The target is a domain or whole chain of an unannotated protein from an Actinomycetes bacterium: MNFWYAGCAPCRVEMPELVELQDLFLPEGVQFIGVNVRDTAETSLAFARKIGMNFPSVMDAKTGSVVLGFTGVVTPQAVPTTLVIDSEGNVSARVLGRIDKGILKALIETAIKEKP

We start from this 76-residue minibinder: QIVEVFRPRDLEARARMLEILFLIVRESARENGVDERALEEIYRRARENGSREALREAFKEMIRLLVEVYERALAQ

Predicted complex (target, then binder):
Amino acid sequence: MNFWYAGCAPCRVEMPELVELQDLFLPEGVQFIGVNVRDTAETSLAFARKIGMNFPSVMDAKTGSVVLGFTGVVTPQAVPTTLVIDSEGNVSARVLGRIDKGILKALIETAIKEKP
Amino acid sequence: QIVEVFRPRDLEARARMLEILFLIVRESARENGVDERALEEIYRRARENGSREALREAFKEMIRLLVEVYERALAQ
């Protein structure tokens, strides 16, 4: 899960690498999910079309329900934040700030490998 | 960049993640005017069964539905 919004410069910088990683891991059964913490649905979709985002985003700006569900793990001020979630529903890793493609790739591979 | 790695120990995390995924997909369906009945059925079946395998299957189905809702939104 990637917490982001369109006006976030580090979010925009990392997004091409997230797109590449989604393509890489789709055959492994990994789905990236974006959580847009500030924008309207229209702004989020316009951004997704412009940059070719290949994974879904949900809007959390109005309710904050997703951020609330991750209380103690995610704050809306710490954007971007990326969570690696295993097949059991556990958060296996958290990246605060812009991702590094190689590090995030390794974190995802570890989560896949550590399945019970 | 700060990286934190966790070891999963919380068996109840599956139930919490099921609720979070339900909220994610429901919010997306409502924003895009998509019928919520399929989502509600997936959630109901998973809650009634509660087994590890039923919850994993529900995660897959909810994620697939989220992707379908998103693809319809892009097509508009």

Every structure and outcome here is a computed prediction, and none has been measured.

Round one makes the binder replacements A13S, R52N and L74E. Bottom line: poorer predicted binding. R52, on helix 3, has a salt bridge to the target's E88 that neutral asparagine cannot keep. But the variant cannot be placed reliably, and any of the replacements could be responsible.

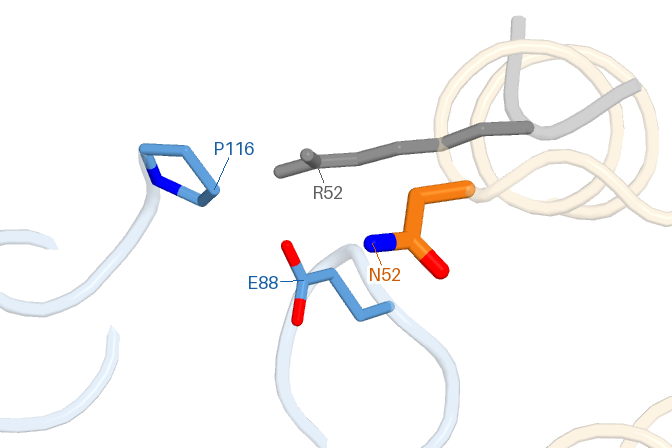
R52N near target E88 and P116, with the old side chain gray, the new one orange and target residues blue. Each close-up shows one of several predicted models, with close polar atoms joined by dashes; the text goes by what most predictions agree on, which may be fewer bonds.

The Q1H, L21N, S28T variant of round two is dropped, with far worse predicted binding. The binder's terminal Q1 touches target V95 and hydrogen-bonds to D100's backbone, while the other two positions, on helix 1, only graze the target. With no dependable pose, the cause stays open.

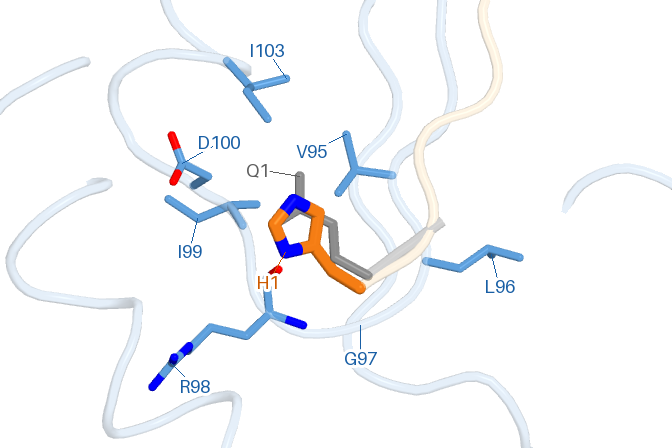
Q1H near target V95, D100 and I103.

In round three, Y70L leaves the binder weaker in the prediction. Y70, on helix 3, rests against target F55 and P56. Leucine yields no clear pose, which suggests this patch needs a broad aromatic face.

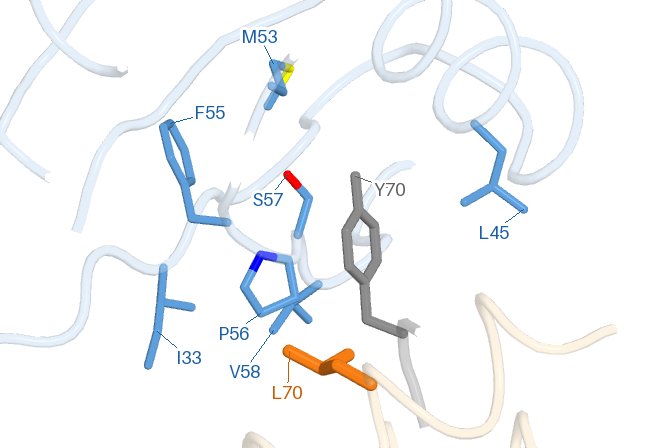
Y70L near target F55 and P56.

Round four tries E27R with L66V. Bottom line: much poorer predicted binding, and an uncertain pose. One reverses a charge beside target V58; the other shortens a helix 3 side chain lying against target I33 and P56. Either could matter.

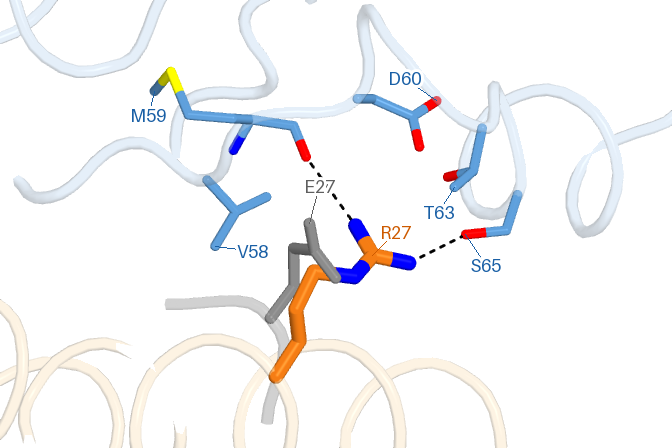
E27R near target V58 and M59.

Round five's F6Y, D10E, M17D variant is also dropped, predicted to bind far worse. F6 covers the target strand from V91 to R94, and M17, on helix 1, meets target F70, I85 and G89. Burying aspartate there is plausibly costly, though it is not tested alone and the pose is unresolved.

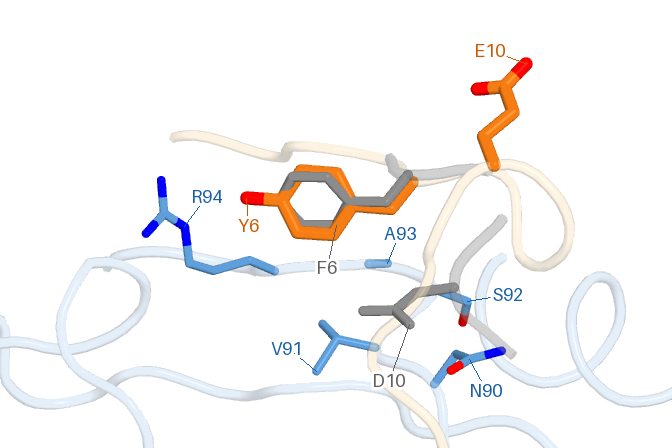
F6Y and D10E beside target N90 to R94.

V5I, in round six, leaves the binder about equally good by prediction. The larger side chain on the binder's strand now reaches target L107 properly, without evident benefit. We keep the starting design.

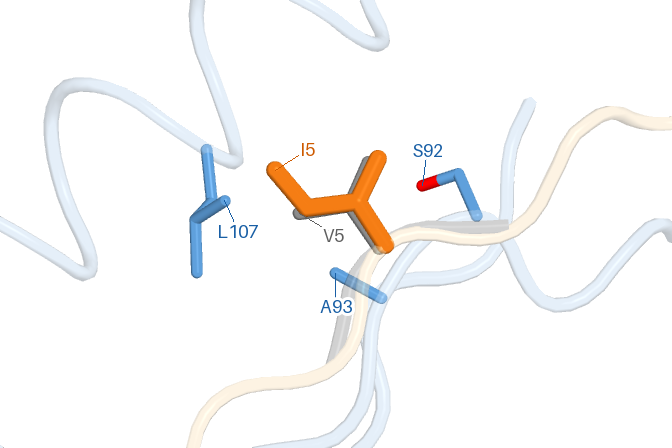
V5I near target S92, A93 and L107.

Round seven combines M17Y, R56K and Y70F. Bottom line: predicted binding essentially unaffected, so nothing is kept. Y17 trades target I85 and G89 for G69, while K56 remains marginal. F70 retains target F55 and P56 and adds N54, suggesting the tyrosine hydroxyl is dispensable.

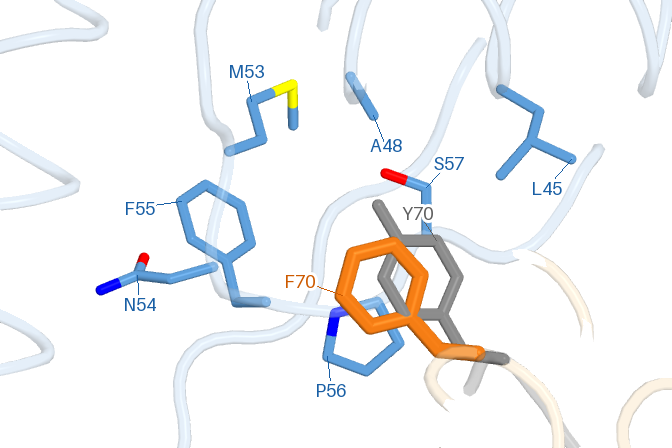
Y70F near target N54, F55 and P56.

Round eight's R52K variant shows no real predicted gain or loss and is set aside. Lysine still touches target E88 but loses the salt bridge, so that particular bridge seems inessential here.

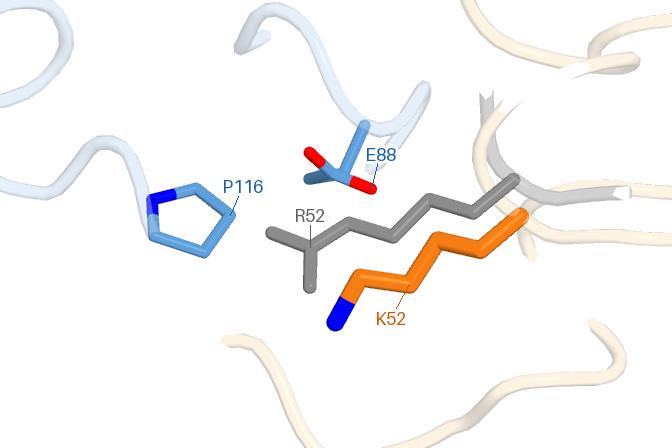
R52K near target E88 and P116.

In round nine, E4D with M17W leaves the binder far stronger in the prediction, and becomes the running best. The shorter D4 keeps its backbone pairing and salt bridge with target R94 and now nestles against it. W17 keeps methionine's partners and adds target M1. A large indole plausibly fills this hydrophobic site better, but we cannot divide the credit.

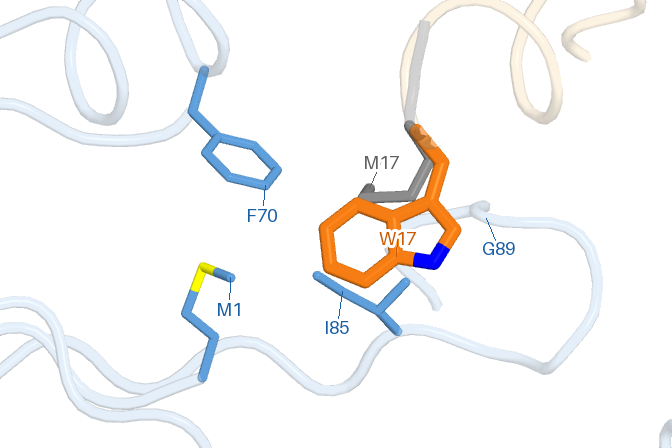
M17W among target M1, F70, I85 and G89.

Round ten adds R52N, R56H and A73Y. Bottom line: much poorer predicted binding. In the running best, both arginines form salt bridges with target E88, and A73 has a backbone hydrogen bond to target R49. Losing both charges may hurt, as may the bulky tyrosine; no reliable pose tells us which.

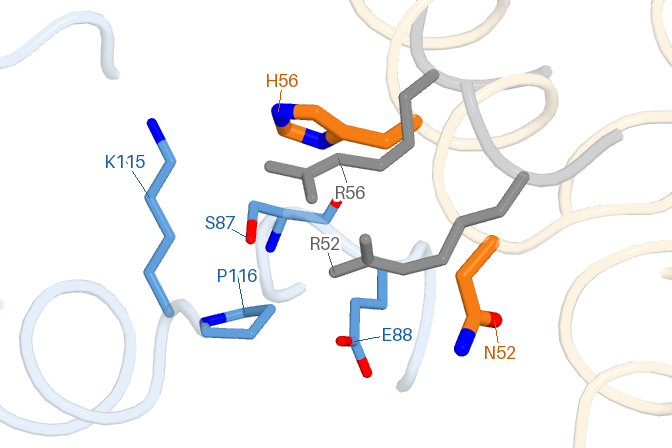
R56H and R52N near target S87 and E88.

The L66Y variant of round eleven is dropped, with far worse predicted binding and no trustworthy pose. Leucine sits against target I33 and P56, where a large ring with a polar tip probably fits badly.

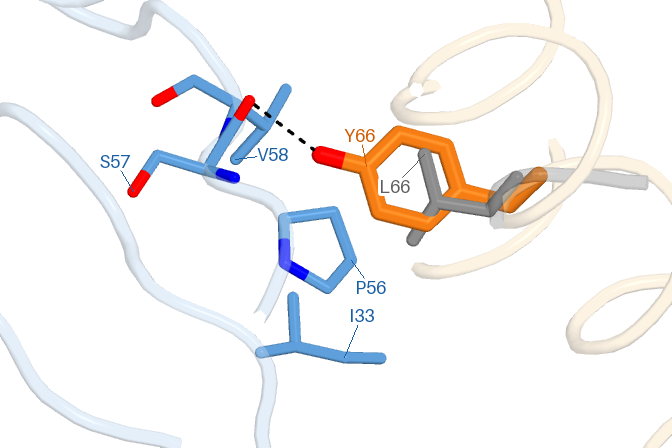
L66Y near target I33 and P56.

In round twelve, D4N with W17F leaves a weaker predicted binder. N4 still hydrogen-bonds to target R94 but gives up the salt bridge, and the smaller F17 no longer reaches target M1 or F70. Both losses could contribute.

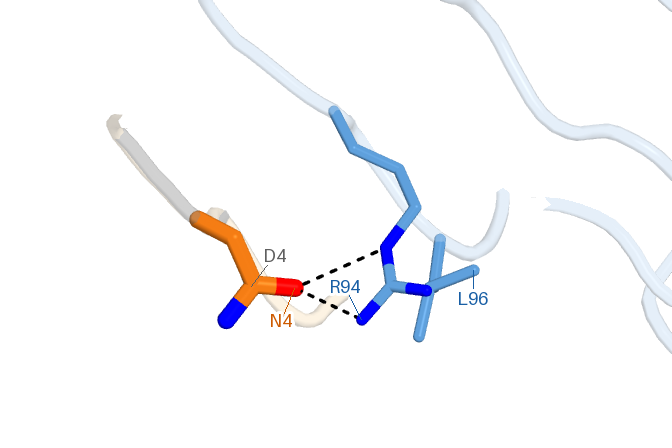
D4N near target R94 and L96.

Round thirteen tries Y70W. Bottom line: improved predicted binding, and a new running best. Tryptophan keeps target F55 and P56, extends to L45, A48 and S57, and hydrogen-bonds to F55's backbone. Since leucine does worse here, a larger aromatic surface is the likely advantage.

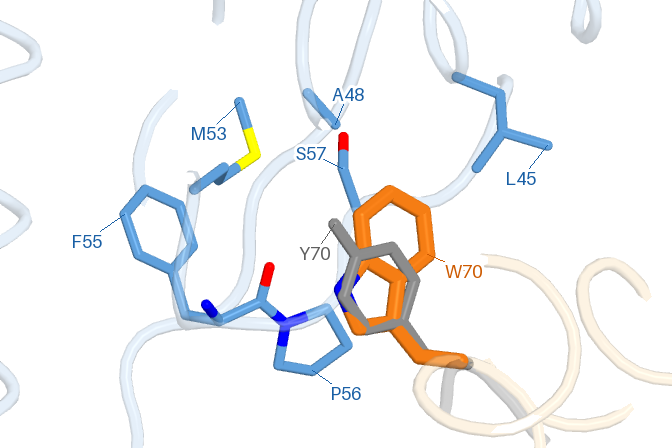
Y70W among target L45, A48, F55, P56 and S57.

Round fourteen's F6L, A73V variant is dropped, predicted to bind worse. L6 keeps the backbone pairing with target S92 but loses contact with A93 and R94. V73 gains target L45, yet the pair still falls short.

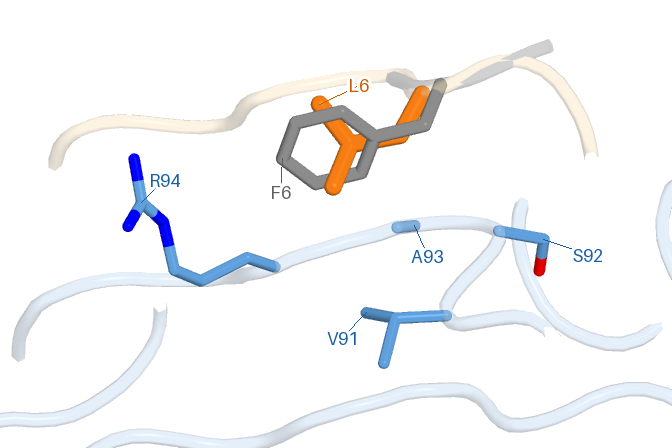
F6L beside target V91 to R94.

R52Y with R56I, in round fifteen, leaves the binder far weaker by prediction. Both salt bridges to target E88 disappear: Y52 merely leans on it, and I56 hardly reaches it. This acidic loop seems to need polar partners, although binder hydrogen bonds elsewhere are lost too.

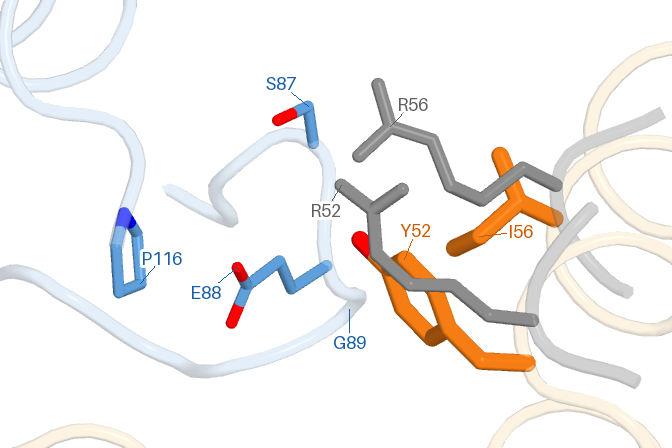
R52Y and R56I near target S87 and E88.

Round sixteen tests F6L alone. Bottom line: poorer predicted binding. Again leucine loses target A93 and R94 while the backbone pairing survives, so the ring's wider coverage appears to matter in itself.

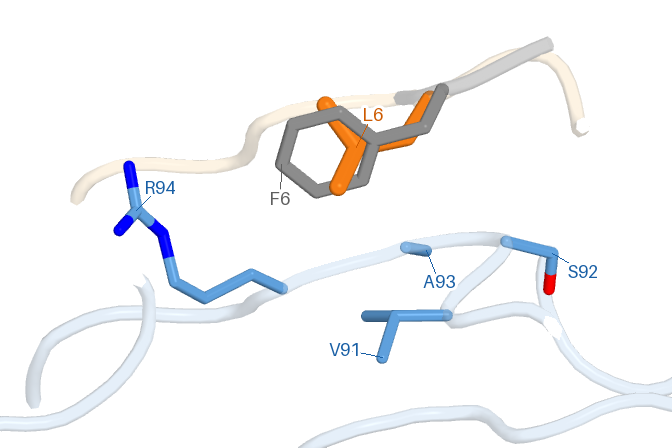
F6L alongside target V91, S92, A93 and R94.

Round seventeen's V5R, R56Q, E71R variant is a keeper, predicted to bind better, and becomes the running best. R5 lies against target L107, presumably through its long aliphatic stem. Q56 exchanges a salt bridge for hydrogen bonds to target E88 and the S87 backbone, while R71 makes no lasting contact. No single replacement can claim the gain.

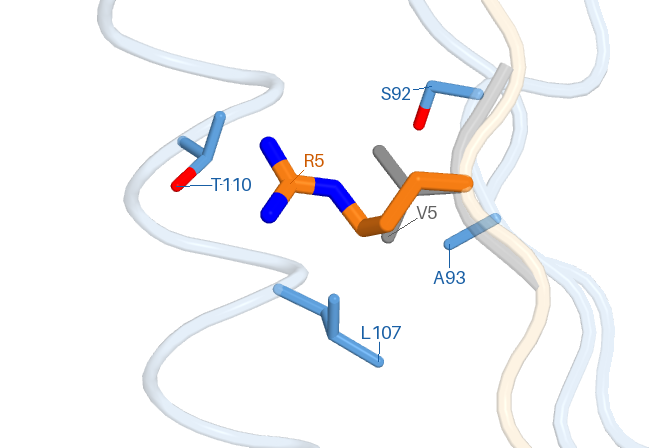
V5R near target L107 and T110.

In round eighteen, Q1D, D4Q and R52Y leave a far weaker predicted binder. They put an acid near target D100 and remove the charges that pair with target R94 and E88. Each could be unfavorable, but the pose is too uncertain to say.

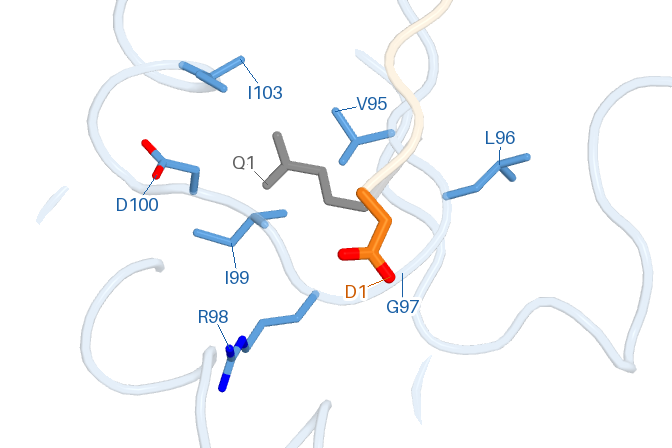
Q1D near target V95, D100 and I103.

The overall best comes from round seventeen and carries E4D, V5R, M17W, R56Q, Y70W and E71R. It has a confidently modelled interface and far better predicted binding than the start: QIVDRFRPRDLEARARWLEILFLIVRESARENGVDERALEEIYRRARENGSREALQEAFKEMIRLLVEVWRRALAQ

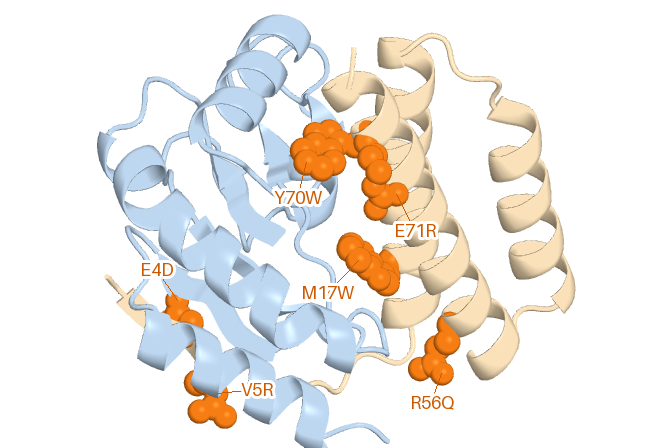
The final complex, with the target pale blue, the binder pale orange and side chains that differ from the start as orange spheres.

So what does this target want? The predictions favor a binder strand paired with target S92, R94 and L96, carrying phenylalanine at position 6 and an acid at 4, facing R94. They favor tryptophan at binder position 70, over target F55 and P56, and leucine at 66, against target I33 and P56. Tryptophan at 17, by target M1, F70 and I85, belongs to the largest gain, although it arrives together with D4. Around target E88, they favor polar partners, with arginine or lysine at binder position 52 and glutamine or arginine at 56.

They argue against leucine at binder positions 6 and 70, and against tyrosine at 66. Less certainly, since these changes come in combinations, they discourage an acid at 17, a neutral residue at 4, and removing both positive charges at 52 and 56.